The target is a PIN domain-containing protein from Streptosporangiaceae. Its site is a mostly helical surface, where hydrophobic side chains lie among arginines and histidines. All structures and binding effects described here are predictions, and none has been measured.

Target sequence: MAEVVKRRQRVRPRELGALILDNEGLSRAATDRAMYVRLHAAHLDGRRVLTSAAILAEALRGTPRDAGIHRVLGGVVVEPVSKALGERAGKLIGAAGLATDQAVDAMVAATALAQEGPVVIVTSDVPHLTALTAGHERVQTVHVDKIGR

Starting minibinder, 94 residues: SDKVVIRNEDDAVAFTKSILAAFADIVENNGGEEADAKADAIVEKTRLQLKSLLNSGETNPSAEIGKALLKKYDIDEMDLYDILEFARDFLDAV

Predicted complex (target, then binder):
């Protein structure tokens, strides 16, 4: 019974937007009670909470310390990196004048731009994510220490 | 109160929101050791509420979802992370 119930996540029509986590947002939620509470508050307010599959390469190591990350991921939609999304990420890097070491941030930015409605990216690297999403007013970048302010 | 009765989907939504509201208030207003102590008190109260739900005589679909989800846990050992995980899963399932 419980296993079947956990597989059925409800998607709410006309959500209030999206909250997207990079590695710092995800890691903070795994260790910080306040951040974990804030993610649940966002979910209850009708916001989708997402991350990119690319972030998992930064966050997980296949060890027991991953347990907190896996708990957080149970409430987070992990968006795959499609060919189109990867191509868009590369174009965002080029437009921002950045280098390839921003590939993961660019995939987060592309994931944000693929969402409808207002989007908030939660990160510790506000300058790069802001540059990567420049010109897209519906996408806001917020530092992990300032979320809920 | 510690008694929880889930008669329908609206009660389940209200209950999950009440859990969040209790923790959110602590997060907004306290730091460090004081926040930890207050969070622990809310965890204890919520465990009592979850036991009440598990033991209730309600048989409607929403109550049964909550009871089924609680079987995953030892309620006396649930921490803040477990409680919020349950609340999220309960809200999503009803």

Binder helices 1 and 4 lie against the target helix running from R33 to L44. Helix 4 also reaches target R71, G74 and G75, while both ends of the binder approach the loop residue R10.

## Y81L

Y81L, in helix 4, is predicted to destabilize the complex severely. The tyrosine rests against target R33, Y36 and R71, whereas the leucine mutant cannot be placed reliably. Leucine probably cannot replace the broad ring among these flat side chains.

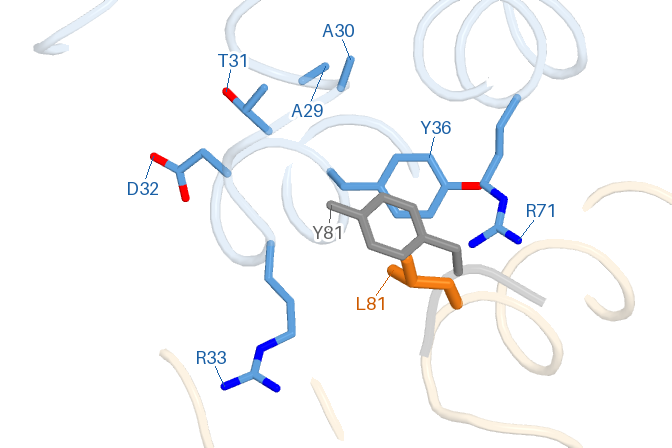
Y81L near target R33, Y36 and R71, with the old side chain gray, the new one orange and target residues blue. Each close-up shows one of several predicted models, with close polar atoms joined by dashes; only those that persist from model to model count as bonds in the text.

## E85H

With E85H, also in helix 4, the modelled interaction gets weaker. Glutamate only grazes target Y36, H40 and R71. Histidine hydrogen-bonds to Y36 and the R71 backbone and reaches G74, but these gains may not repay the loss of negative charge beside an arginine.

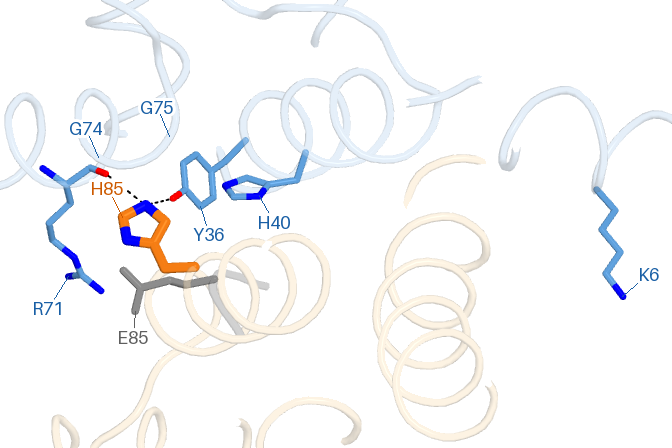
E85H with target Y36, H40, R71 and G74.

## D92W

D92W is far inferior by the score. Near the end of helix 4, aspartate hydrogen-bonds to target H43, while tryptophan merely brushes H43 and R7. Losing that bond or the charge apparently outweighs a new hydrogen bond from binder Y81 to the backbone of target D32.

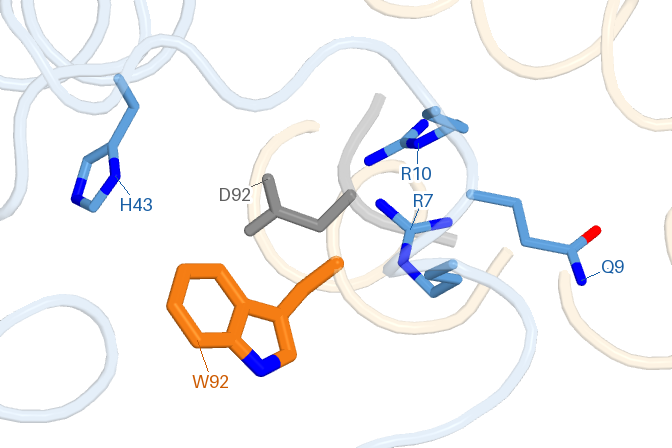
D92W with target R7, Q9, R10 and H43.

## K72D

The helix 3 substitution K72D makes the modelled interaction much weaker. The lysine has no lasting contact with the target, yet the mutant has no dependable binding mode. The contacts do not explain this result.

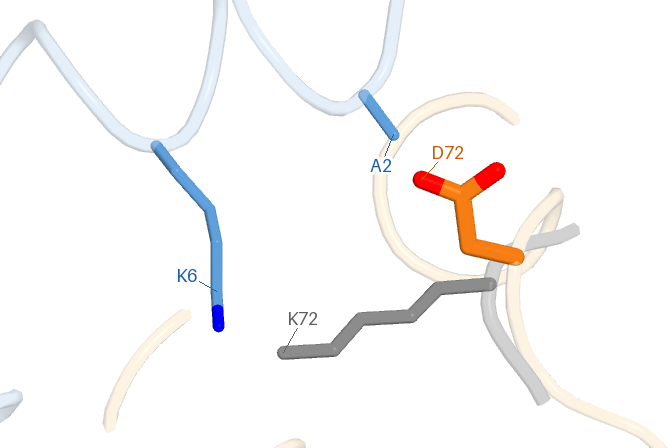
K72D laid onto the parent's pose, with target A2 and K6.

## D82R

D82R is predicted to destabilize the complex greatly. This helix 4 aspartate forms a salt bridge with target R71, and with arginine in its place the binder's position becomes uncertain. Repulsion between the arginines is a likely cause.

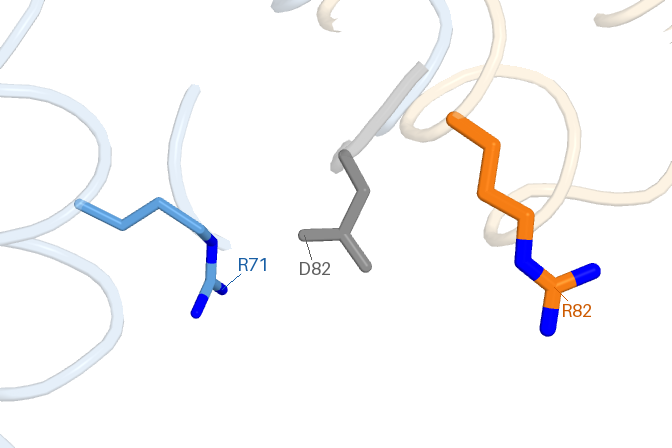
D82R beside target R71.

## L91Y

L91Y is superior by the score and replaces the starting design as the parent. Late in helix 4, tyrosine keeps leucine's packing against target L44 and adds a backbone hydrogen bond to R10. It may help tie this end of the helix to the target's loop, although that bond comes and goes in later models.

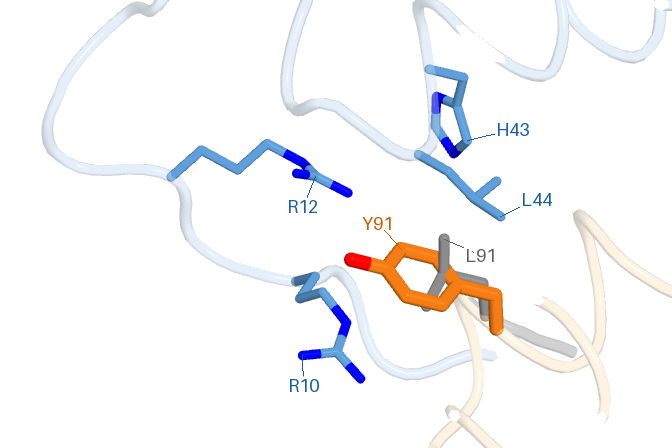
L91Y with target R10, R12, H43 and L44.

## D92T

The modelled interaction gets far weaker with D92T. In the new parent, the aspartate hydrogen-bonds to target H43, leans against it and forms a salt bridge with R12. Threonine retains only the hydrogen bond. Taken with the tryptophan mutant, this suggests that the carboxylate itself matters.

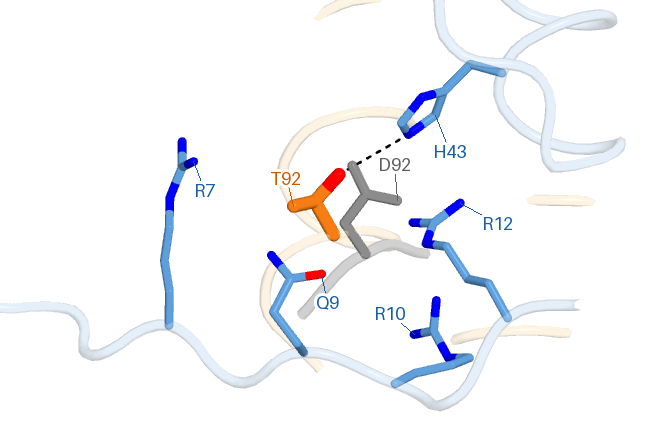
D92T with target R10, R12 and H43.

## L20V

L20V, in helix 1, is predicted to stabilize the complex and is carried forward. Valine meets target H40, A41 and L44 just as leucine does. Elsewhere, binder L80 gains contact with target V37, and binder D92 loses its packing against H43. The smaller side chain may let the helices settle more comfortably.

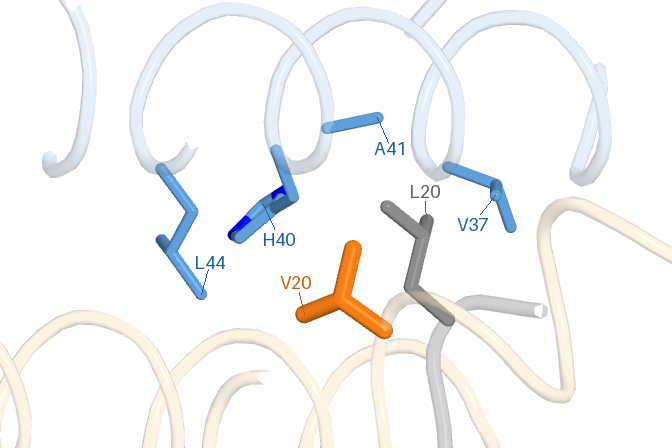
L20V with target V37, H40, A41 and L44.

## E85D

With E85D the modelled interaction gets stronger, and this mutant becomes the parent. Where glutamate makes only glancing contacts, aspartate hydrogen-bonds to target Y36 and H40, sits against Y36 and forms a salt bridge with R71. Removing one methylene seems to put the same charge where these partners can use it. Binder D92 also regains its packing against target H43, while L80 loses contact with target V37.

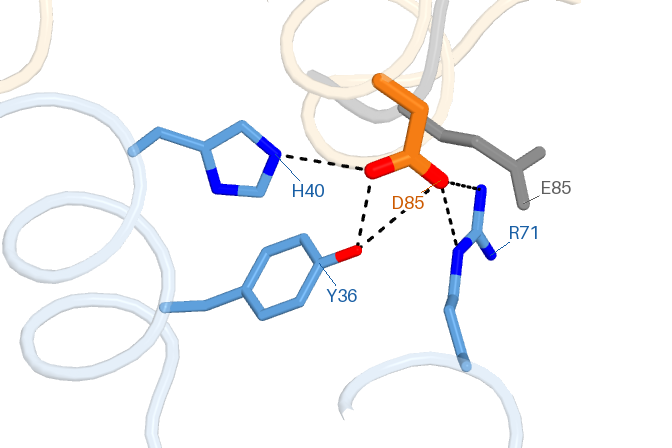
E85D with target Y36, H40 and R71.

## D85Q

By the score, D85Q is far inferior to the parent. Glutamine, longer and neutral, only skims target Y36, H40 and R71. Binder R88 gains hydrogen bonds to target H43 and the G75 backbone, but these apparently cannot replace the aspartate's network.

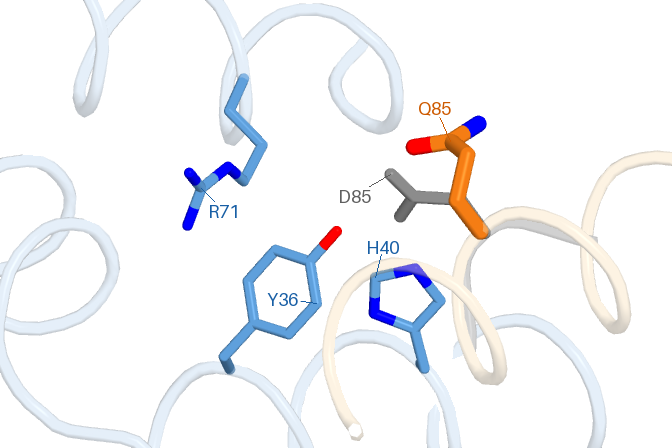
D85Q with target Y36, H40 and R71.

## F90L

F90L leaves the modelled interaction essentially unchanged, so the parent stays. Neither side chain at this helix 4 position stays in touch with the target. Binder Y91 picks up a backbone hydrogen bond to target R10, and D92 a salt bridge to target R12, without evident benefit.

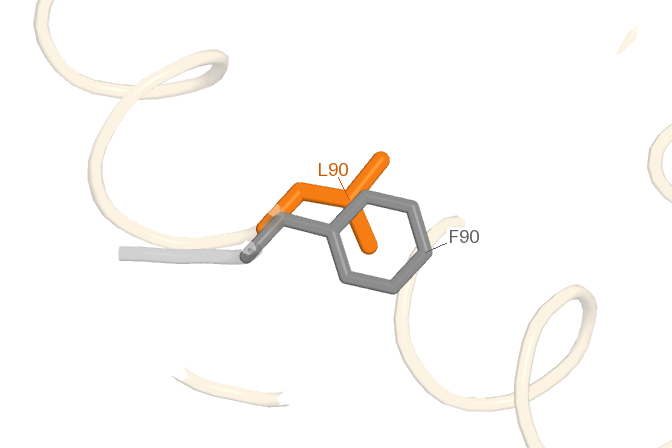
F90L, with no target residue near enough to draw.

## A35S

A35S, in helix 2, is about level with the parent by the score and is not kept. Serine turns alanine's faint contact with target R33 into a hydrogen bond. Such a bond may do little more than replace one made to water.

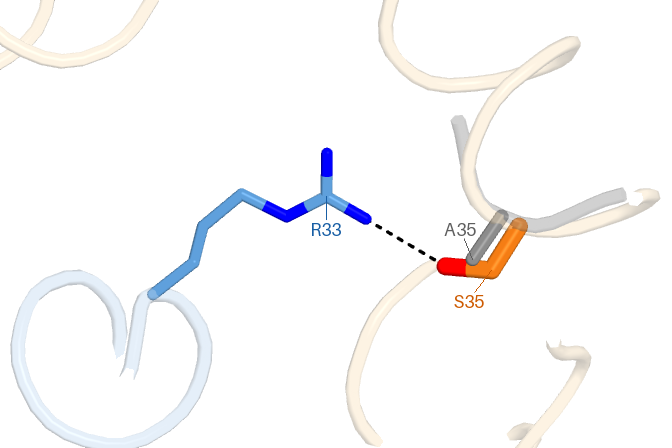
A35S beside target R33.

## V27K

V27K is predicted to leave stability much the same, and the parent keeps valine. In helix 1, valine nestles against target A34 and V37, whereas lysine makes a backbone hydrogen bond to R33. The salt bridge from binder E28 to target R38 also disappears. It is unclear from the contacts why these losses are tolerated.

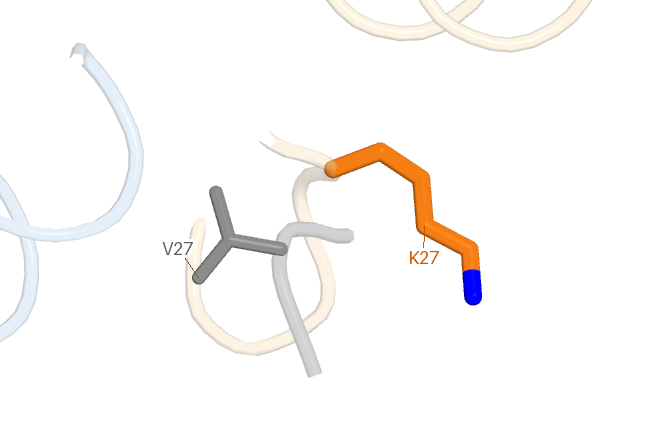
V27K with the old binder laid onto the new pose and no target residue near enough to draw.

## L84F

L84F greatly weakens the modelled interaction. Both helix 4 side chains contact target Y36, V37 and H40, but in the mutant binder V27 loses target V37 and binder L80 loses target R33. The larger ring may wedge the surfaces apart, despite a new hydrogen bond from binder Y91 to the backbone of target L44.

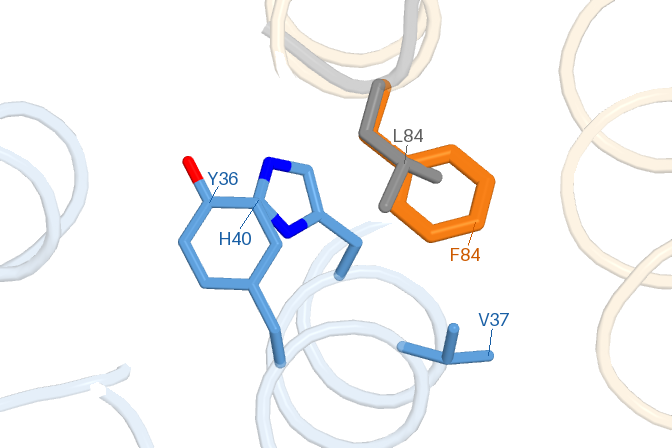
L84F with target Y36, V37 and H40.

## F23N

F23N, in helix 1, is inferior by the score. Asparagine still touches target V37, but a polar amide is probably a poorer partner for valine than the phenyl ring is. Binder E28 also loses its salt bridge to target R38, while Y91 gains a hydrogen bond to the target's L44 backbone.

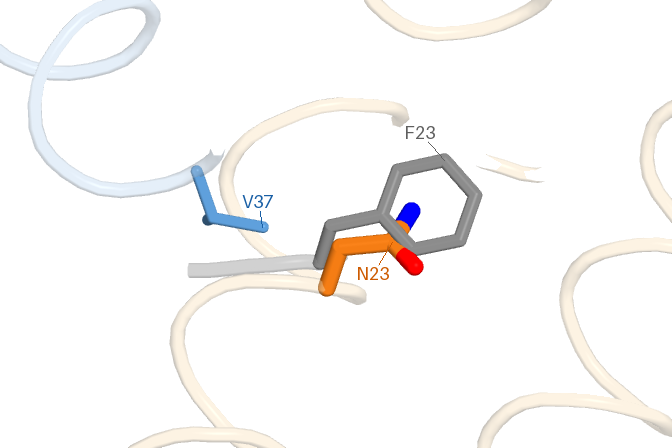
F23N beside target V37.

## D85H

D85H is predicted to destabilize the complex sharply. Histidine lies against target G74, giving up the hydrogen bonds to Y36 and H40 and the salt bridge to R71. A hydrogen bond from binder Y91 to the target's L44 backbone does not compensate. The variants at position 85 together suggest that both charge and short reach count.

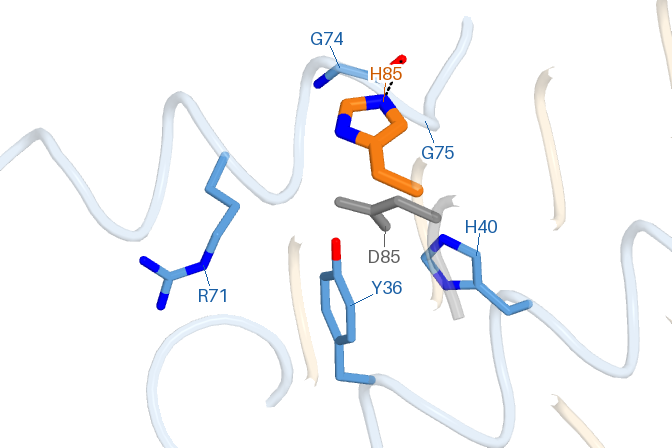
D85H with target Y36, H40, R71, G74 and G75.

## V94I

V94I makes no appreciable difference by the score and is not carried forward. In both parent and mutant, the binder's last residue hardly reaches target R10, so the extra carbon presumably has little to act on.

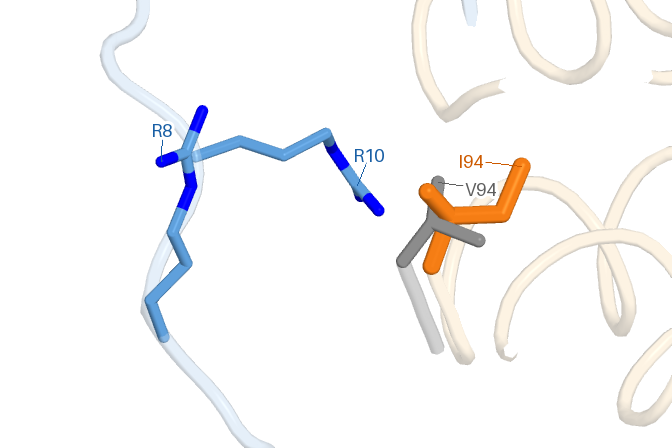
V94I with target R8 and R10.

## F23L

With F23L the modelled interaction holds steady, and the parent is retained. Leucine covers target V37 as phenylalanine does. Set beside the asparagine mutant, this suggests that the position needs hydrophobicity but not necessarily a ring.

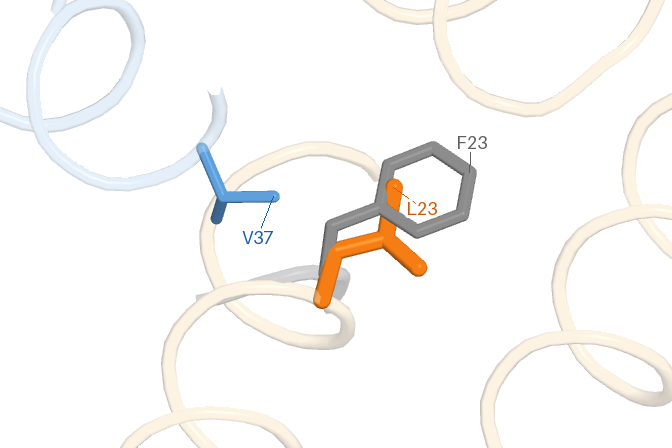
F23L beside target V37.

## The final design and the target's preferences

The best design is L20V+E85D+L91Y. It is far superior to the start by the score, and its interface is predicted with confidence.

Final sequence: SDKVVIRNEDDAVAFTKSIVAAFADIVENNGGEEADAKADAIVEKTRLQLKSLLNSGETNPSAEIGKALLKKYDIDEMDLYDILDFARDFYDAV

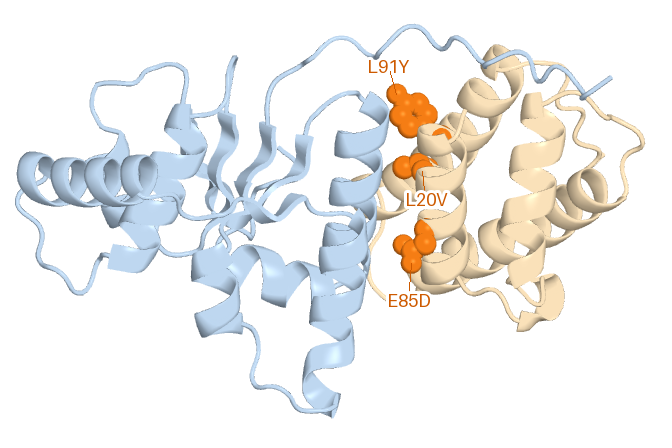
The final complex, with the target pale blue, the binder pale orange and the side chains of L20V+E85D+L91Y as orange spheres.

The predictions favor a carefully sized hydrophobic face against target V37, H40, A41 and L44. On the binder, that means valine over leucine at 20, phenylalanine or leucine at 23, leucine at 84 and tyrosine at 91. They also favor tyrosine at 81, against target R33, Y36 and R71.

Around this face, the models prefer aspartates on helix 4: D82 for target R71, D85 for Y36, H40 and R71, and D92 for H43 and sometimes R12. Binder positions 27, 35, 90 and 94 tolerate the substitutions tried but gain nothing from them. The predictions argue against replacing those aspartates, even with glutamate at 85, and against leucine at 81, a bulky ring at 84 or a polar amide at 23. They also disfavor aspartate at 72, although the lysine there makes no persistent contact with the target.